Q: The target is a baseplate protein from Salmonella enterica.

Target sequence: MSKEKKRPLTDKVSAKCSPRVAYQIRARLTLFTTADQETTLAAAREAINTWTRSRQTRLGQDIVPNQIIKVLQVDGVYDVALDMPAKKVLQAHEWAECTAIDVTIAGVSDG

Starting binder: SPEEENEVFWMAFKIFFRMDDAETIEELREAIADFERILARMRELVAADPNPSPRAIRKVEDMEYNLAEYKKRLAELEAAQ

In silico complex, binder last:
Amino acid sequence: MSKEKKRPLTDKVSAKCSPRVAYQIRARLTLFTTADQETTLAAAREAINTWTRSRQTRLGQDIVPNQIIKVLQVDGVYDVALDMPAKKVLQAHEWAECTAIDVTIAGVSDG
Amino acid sequence: SPEEENEVFWMAFKIFFRMDDAETIEELREAIADFERILARMRELVAADPNPSPRAIRKVEDMEYNLAEYKKRLAELEAAQ
Repeated sequence: MSKEKKRPLTDKVSAKCSPRVAYQIRARLTLFTTADQETTLAAAREAINTWTRSRQTRLGQDIVPNQIIKVLQVDGVYDVALDMPAKKVLQAHEWAECTAIDVTIAGVSDG
Repeated sequence: SPEEENEVFWMAFKIFFRMDDAETIEELREAIADFERILARMRELVAADPNPSPRAIRKVEDMEYNLAEYKKRLAELEAAQ
């Protein structure tokens, strides 16, 4: 099966009007050297999973990077580098849906 | 489109559970406001269809009924404050 070029797409317009705004979270954590890395990573992942689920039933919730960074700042986290998403303002009838979460440890810091 | 109607209806279903599960007046008020917005979108989609199915019309009617019931409950809770 090829893409659109090899056969006509009679239903192509349906996706243009979707009120669901998909996004992904990709973040790299720097942890304090005193933190238990496995436990801290698990806590950060649980916190962001809970946060995304609670927002997916609400309309008009903007995608705001600083809110995501705040959620990921669980005990033991020194810094958060958020690679995705970018800020996106939603219309009142739209909702945001997180389709992938990729949170990793990129390093440690004494300070 | 039928795909957008399905997405909107599934979101309406999730918001319905928020209204049913609300533990505070504020939570109920916020869920009702979202349900009003999603109902408005559903009405727009049905109105744009020159030949809407009886099922789509019934979905809107059921949503209108449910919204009225939860607004009544909110008014009762607010009056009891």

All structures and binding changes here are computed predictions, not measurements.

The first substitution is tyrosine 65 to glutamate, in the binder's third helix, with no lasting target contact. Is the prediction a gain, loss or wash?

A: A gain, so this becomes the parent sequence. The binder repositions, but Glu65 also makes no lasting contact, leaving the improvement unexplained.

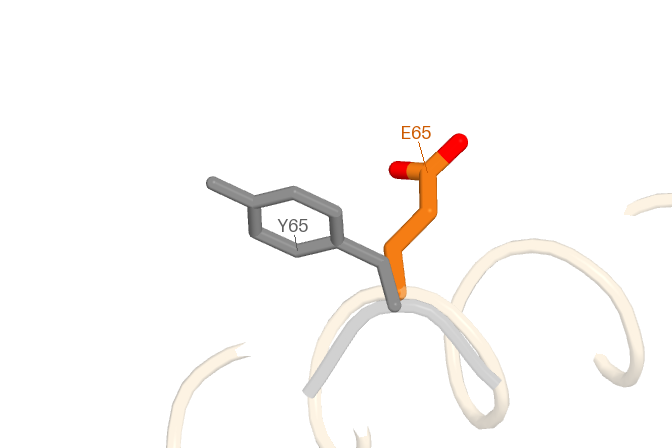
Tyrosine 65 to glutamate, with old side chains gray, new ones orange and target residues blue, though none is close enough here. Each close-up shows one of several predicted models, with close polar atoms joined by dashes; the text follows the consensus of the predictions, so the two can differ.

Q: The first helix takes valine 8 to threonine and lysine 14 to valine, where it touches target Pro19 and Thr57 respectively. Is predicted binding enhanced?

A: Yes, and both are kept. Thr8 grazes target Pro19 and Trp95, Val14 still meets Thr57, and binder Ile38 loses Trp95. Neither substitution can be credited alone.

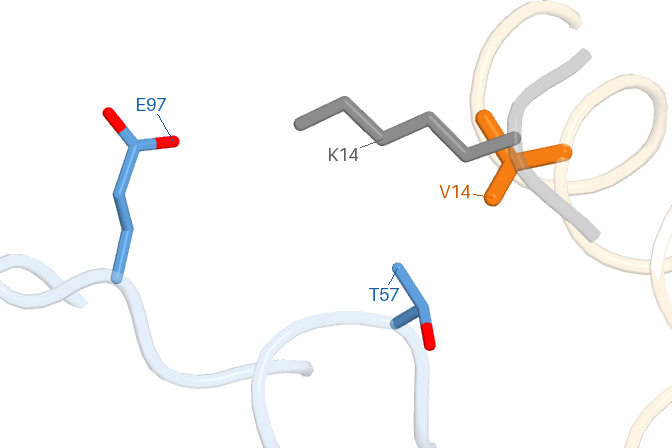
Lysine 14 to valine, with target Thr57 and Glu97.

Q: Next come glutamate 4 to leucine, methionine 11 to isoleucine and, in the second helix, arginine 41 to leucine. The originals touch target Cys17 and Pro19, Leu59 and Trp95, and His93, respectively. Does predicted affinity exceed the parent sequence's?

A: No, it falls. The binder moves: Leu4 meets target Lys16 and Ser18, Ile11 Pro19 and Trp95, and Leu41 Pro19. Binder positions 11 and 38 both lose Leu59, which may explain the decline.

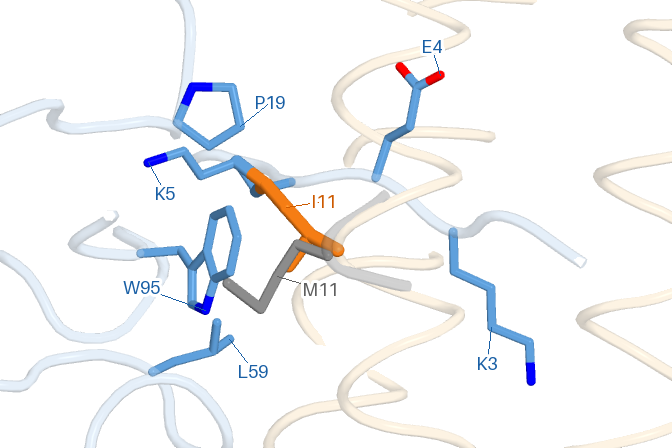
Methionine 11 to isoleucine in the new pose, with target Pro19, Leu59 and Trp95.

Q: Binder Glu7 hydrogen-bonds to target Ser18 and touches Pro19 and Trp95. Is glutamate 7 to lysine a predicted gain, loss or wash?

A: A large loss, with no reliable placement on the target. Lysine cannot accept a hydrogen bond, and in this sequence perhaps nothing compensates.

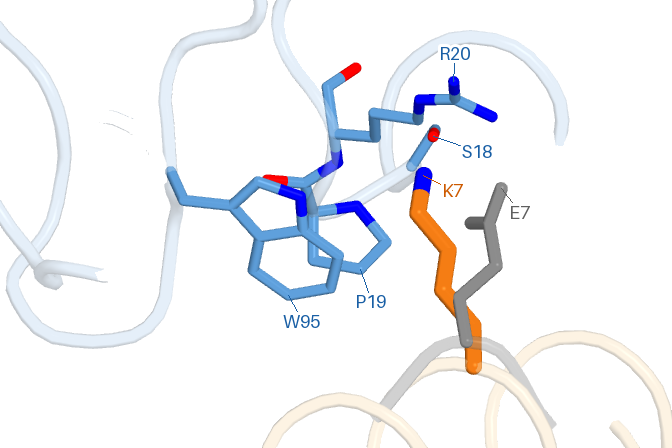
Glutamate 7 to lysine on the parent's pose, with target Ser18, Pro19, Arg20 and Trp95.

Q: Binder Arg41 rests against target His93. Does arginine 41 to serine alone enhance predicted binding?

A: No, it is essentially unaltered, and the parent sequence stays. Ser41 only brushes His93. As the binder shifts, its Ile38 regains target Trp95 while Glu7 loses Pro19, possibly an even trade.

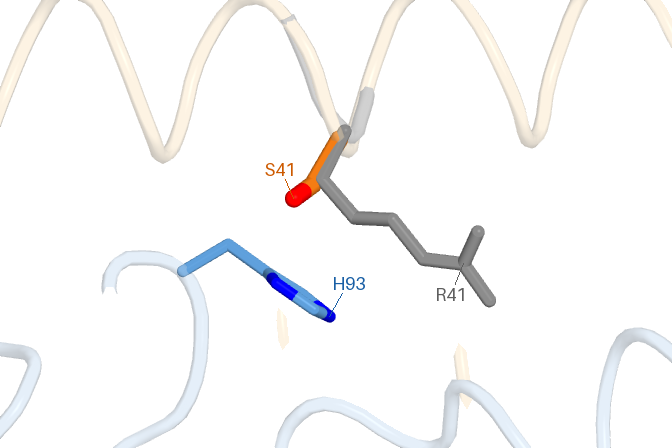
Arginine 41 to serine in the new pose, with target His93.

Q: Binder Ile15 lies against target Leu59. Does isoleucine 15 to threonine raise predicted affinity?

A: No, it drops sharply, and the docking becomes uncertain. Smaller, polar threonine probably covers the hydrophobic leucine poorly.

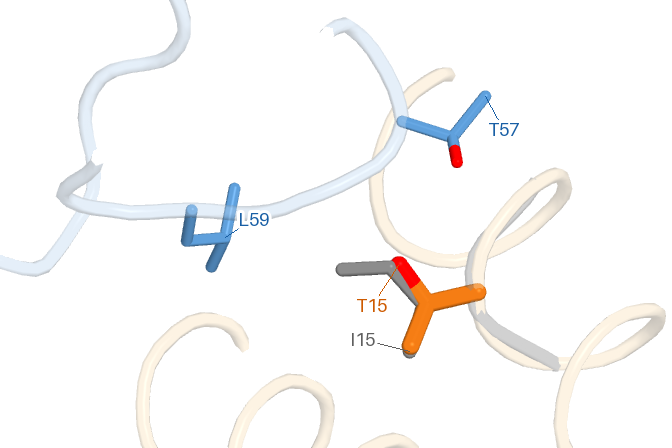
Isoleucine 15 to threonine on the parent's pose, with target Thr57 and Leu59.

Q: Now arginine 41 to serine, beside target His93, joins aspartate 20 to glutamate and aspartate 21 to asparagine, both off the interface. Predicted gain, loss or wash?

A: A gain, and all three carry forward. Ser41 skims His93, and the other two remain uninvolved. The binder resettles, with Met11 gaining target Arg58 and Ile38 gaining Trp95, while Glu7 loses Pro19 and Glu30 its Arg58 salt bridge. Since Ser41 alone is neutral, the other substitutions probably contribute indirectly.

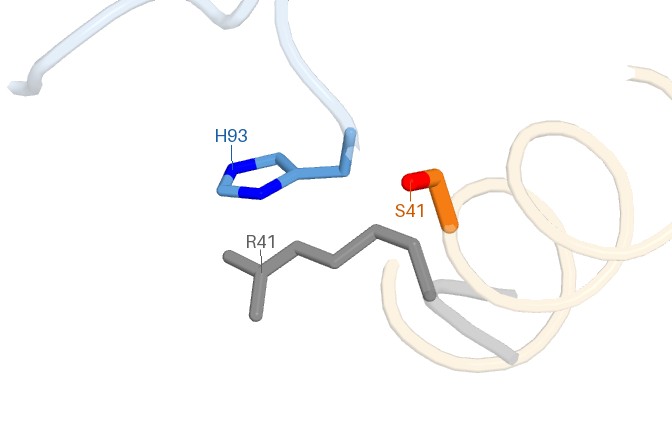
Arginine 41 to serine, with target His93.

Q: Consider glutamate 4 to tryptophan, methionine 11 to threonine and arginine 18 to leucine. Glu4 touches target Pro19, Met11 spans Thr57, Arg58, Leu59 and Trp95, and Arg18 touches Arg58 and hydrogen-bonds to Thr57's backbone. Is predicted binding enhanced?

A: No, it is greatly diminished, with no dependable complex. Threonine lacks methionine's reach and leucine's side chain cannot hydrogen-bond, though the blame cannot be apportioned.

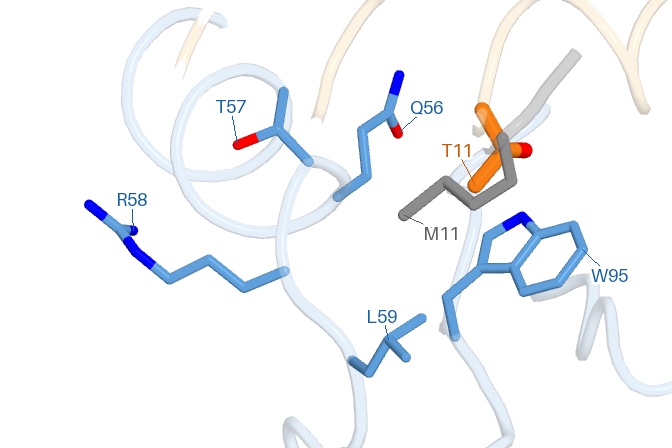
Methionine 11 to threonine on the parent's pose, with target Thr57, Arg58, Leu59 and Trp95.

Q: What about valine 14 to lysine, phenylalanine 35 to tyrosine and serine 41 to arginine? Val14 touches target Thr57, Phe35 has no stable contact, and Ser41 grazes His93. Is predicted affinity higher?

A: No, lower. Lys14 keeps Thr57, Tyr35 stays uninvolved, and Arg41 leans on His93. Binder Glu30 recovers its salt bridge, but Met11 and Arg18 lose target Arg58 and Ile38 loses Trp95. That packing may matter more than the bridge.

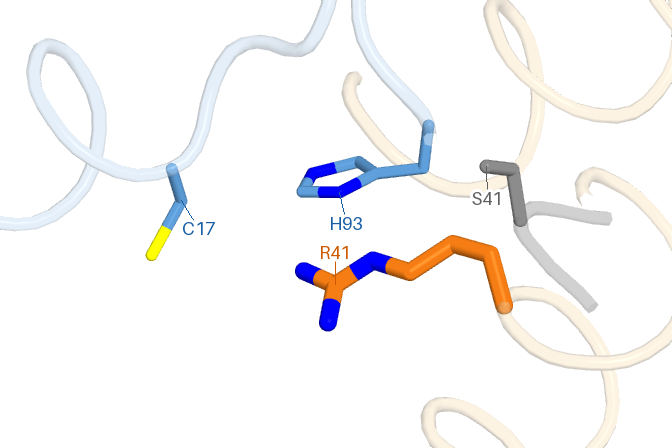
Serine 41 to arginine, with target Cys17 and His93.

Q: Another design combines serine 1 to glycine, valine 14 to threonine and isoleucine 15 to methionine. The originals graze target Lys16, touch Thr57 and touch Leu59, respectively. Predicted gain, loss or wash?

A: A large loss, with no convincing binding arrangement. Leu59 may prefer isoleucine's branched shape, but that substitution is not isolated.

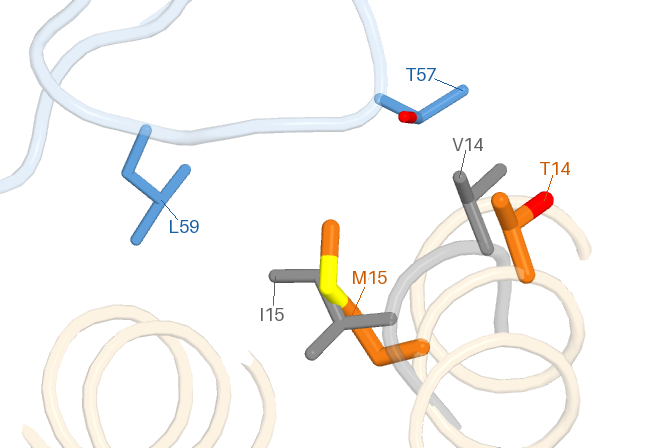
Valine 14 to threonine and isoleucine 15 to methionine on the parent's pose, with target Thr57 and Leu59.

Q: Take glutamate 4 to proline, glutamate 7 to tryptophan and methionine 11 to tyrosine. Glu4 touches target Pro19, Glu7 meets Ser18, Arg20 and Trp95, and Met11 spans Thr57 through Leu59 and Trp95. Is predicted binding enhanced?

A: No, it is far weaker, and placement is unreliable. Two bulky rings may crowd target Trp95, and proline could disturb the helix.

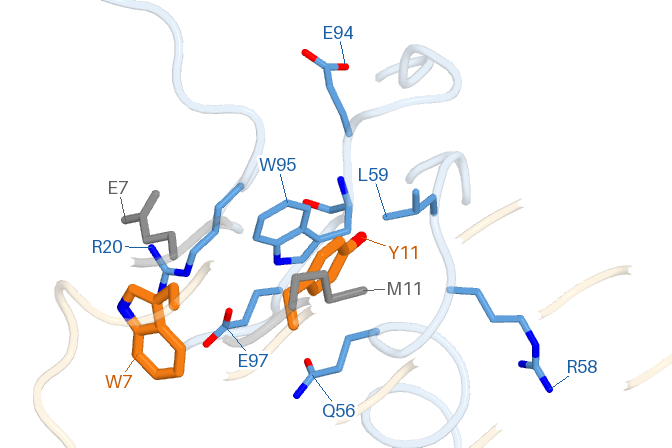
Methionine 11 to tyrosine and glutamate 7 to tryptophan on the parent's pose, with target Arg20, Leu59 and Trp95.

Q: Binder Glu7 hydrogen-bonds to target Ser18, and Asp34 to Leu59's backbone. Do glutamate 7 to histidine and aspartate 34 to arginine improve predicted affinity?

A: No, it falls steeply, leaving no trustworthy pose. Both carboxylates disappear, and Arg34 would bring positive charge toward target Arg58, either of which could hurt.

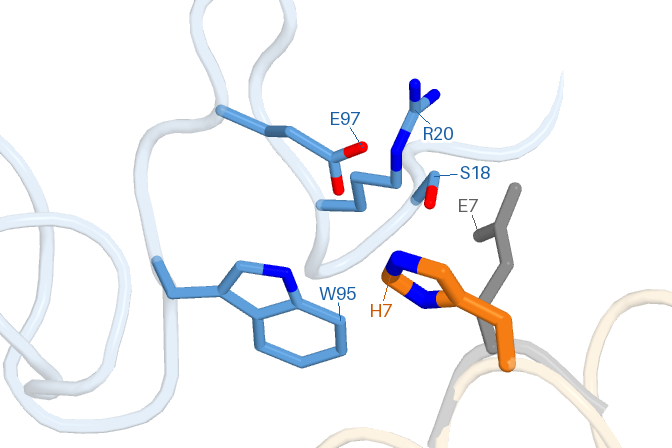
Glutamate 7 to histidine on the parent's pose, with target Ser18, Arg20, Trp95 and Glu97.

Q: How about glutamate 7 to alanine with arginine 18 to leucine, at the hydrogen bonds to target Ser18 and Thr57? Predicted gain, loss or wash?

A: A large loss, without a credible docking. Neither replacement side chain can hydrogen-bond, so two anchors probably vanish together.

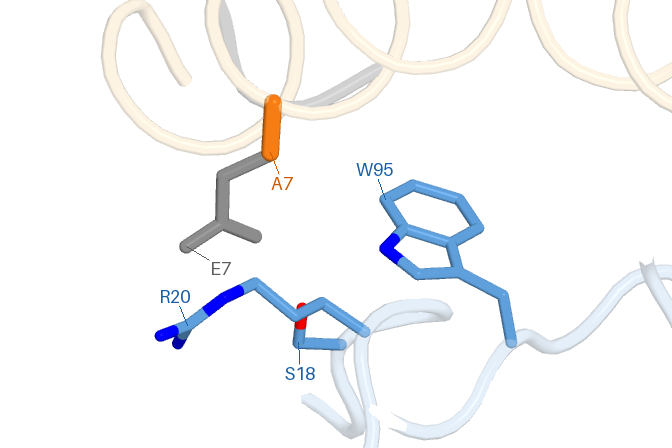
Glutamate 7 to alanine on the parent's pose, with target Ser18, Arg20 and Trp95.

Q: Next are glutamate 7 to lysine, valine 14 to lysine and leucine 45 to phenylalanine. Glu7 meets target Ser18, Arg20 and Trp95, Val14 touches Thr57, and Leu45, in the second helix, has no lasting contact. Is predicted binding enhanced?

A: Yes, and this becomes the parent sequence. Lys7 forms a salt bridge with target Glu97 despite lying against positive Arg20, Lys14 brushes Gln56 and Thr57, and Phe45 meets Pro19. Binder Thr8 also gains Pro19, while Glu4 takes over the Ser18 hydrogen bond and pairs with Arg20. Lys7 alone fares badly in an earlier parent, so it seems to need these surroundings.

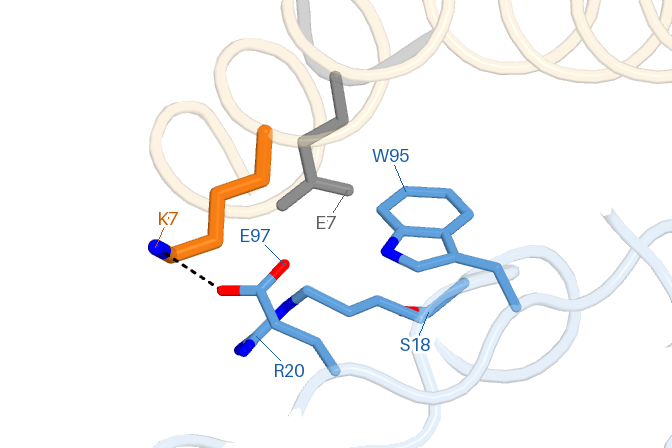
Glutamate 7 to lysine, with target Ser18, Arg20, Trp95 and Glu97.

Q: The second helix takes arginine 37 to alanine, isoleucine 38 to valine and glutamate 44 to aspartate. Arg37 touches target Leu59, Ala92 and His93, Ile38 Leu59 and Trp95, and Glu44 Cys17. Does predicted affinity rise?

A: No, it drops greatly. Ala37 keeps only His93, Val38 just grazes Leu59, and Asp44 moves to target Lys16. The shorter side chains probably leave Leu59 and Trp95 poorly covered.

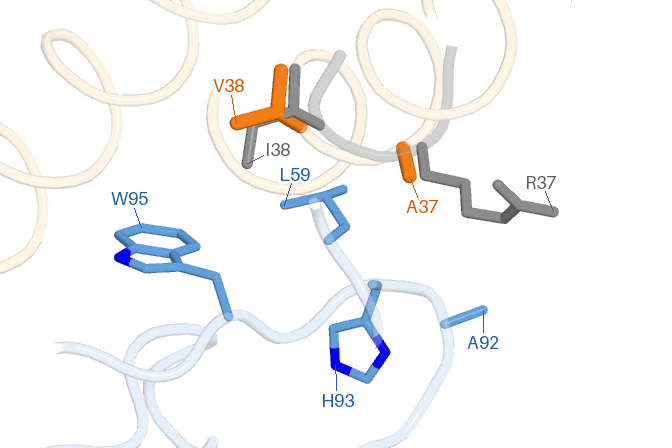
Arginine 37 to alanine and isoleucine 38 to valine, with target Leu59, Ala92, His93 and Trp95.

Q: Binder Arg18 hydrogen-bonds to target Thr57's backbone and lies near like-charged Arg58. Is arginine 18 to glutamate a predicted gain, loss or wash?

A: A large loss, with no well-defined complex. Glutamate cannot donate a hydrogen bond to a backbone carbonyl, which apparently outweighs any attraction to Arg58.

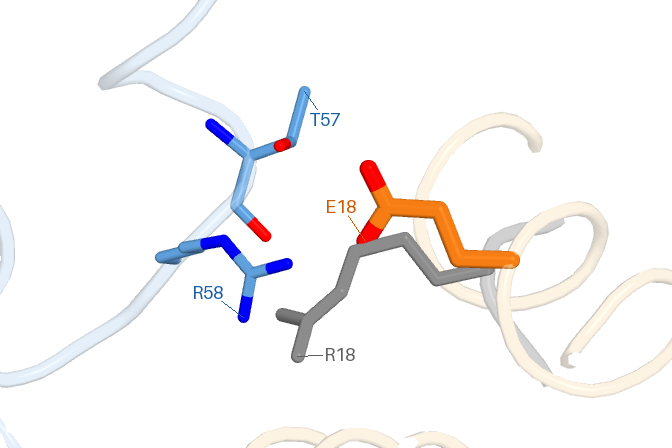
Arginine 18 to glutamate on the parent's pose, with target Thr57 and Arg58.

Q: Consider lysine 7 to isoleucine, aspartate 34 to asparagine and phenylalanine 45 to leucine. The originals pair with target Glu97, hydrogen-bond to Leu59 and touch Pro19, respectively. Is predicted binding enhanced?

A: No, it is much diminished, and docking is uncertain. Losing the salt bridge, the aspartate's charge or the aromatic ring could each contribute.

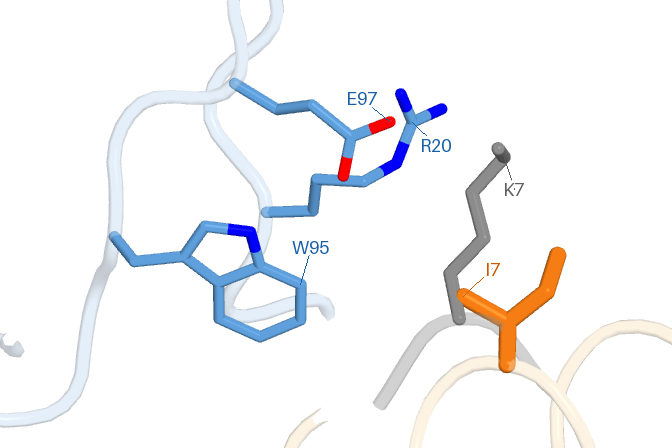
Lysine 7 to isoleucine on the parent's pose, with target Arg20, Trp95 and Glu97.

Q: Binder Ala48 just reaches target Thr10. Does alanine 48 to valine improve predicted affinity?

A: No, it is comparable, so alanine stays. Val48 has no lasting contact, and binder Thr8 loses target Pro19. Position 48 appears peripheral.

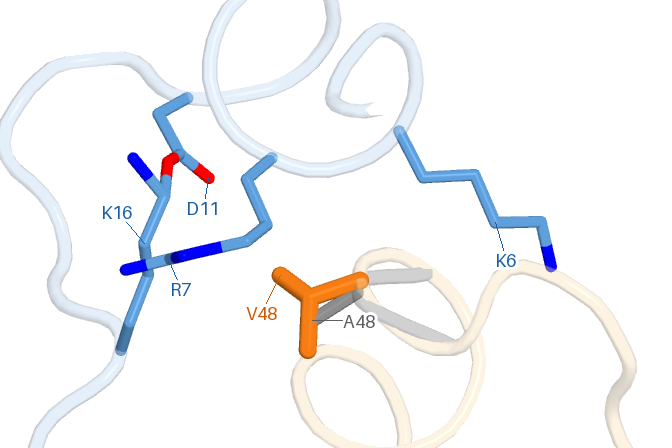
Alanine 48 to valine in the new pose, with target Lys6, Arg7, Asp11 and Lys16.

Q: Binder Arg18 holds target Thr57's backbone, and Glu44 touches Cys17. Are arginine 18 to asparagine and glutamate 44 to arginine a predicted gain, loss or wash?

A: A large loss, with no reliable pose. Asparagine may be too short to reach Thr57, though Arg44 could share the blame.

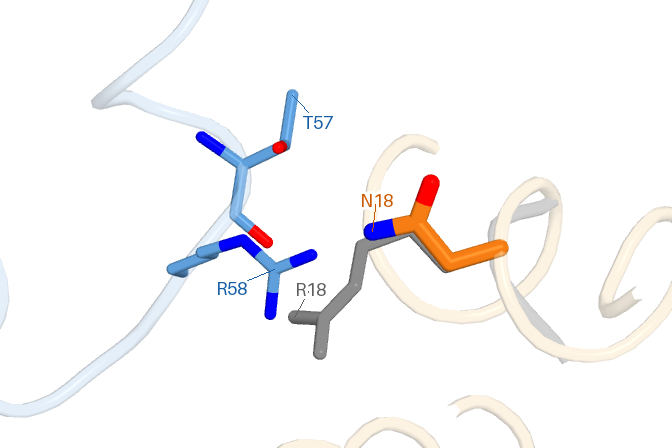
Arginine 18 to asparagine on the parent's pose, with target Thr57 and Arg58.

Q: Which design is best overall?

A: The one introducing Lys7 with Phe45, which also carries Thr8, Glu20, Asn21, Ser41 and Glu65 and restores Lys14. Its interface is confidently modelled, and its predicted binding is far better than the start's.

Final binder: SPEEENKTFWMAFKIFFRMENAETIEELREAIADFERILASMREFVAADPNPSPRAIRKVEDMEENLAEYKKRLAELEAAQ

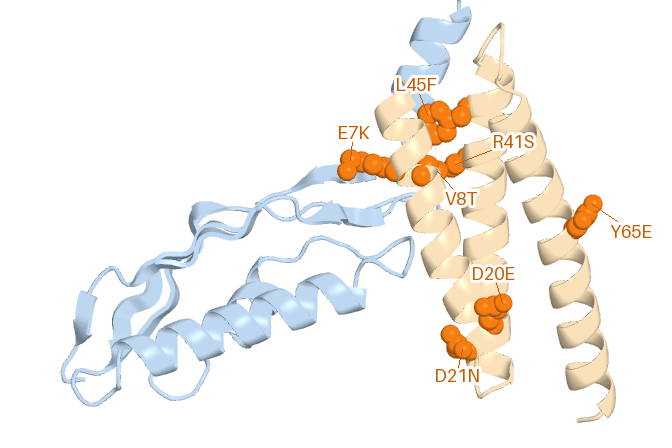
The final complex, target pale blue and binder pale orange, with side chains that differ from the start as orange spheres.

Q: What does this target want from a binder?

A: The predictions favor hydrophobic cover for target Leu59 and Trp95, supplied by flexible Met11 and branched Ile15 and Ile38, with long Arg37 alongside. They favor backbone hydrogen bonds from binder Arg18 to target Thr57 and binder Asp34 to target Leu59. Nearby, binder Glu4, Lys7 and Phe45 appear to work as a set, serving target Ser18 and Arg20, Glu97, and Pro19 respectively.

They disfavor shortening the central side chains, making position 15 polar, replacing Arg18, or changing position 7 without support. Only the substitutions at 7, 15 and 18 show these losses singly, so the other preferences are less certain.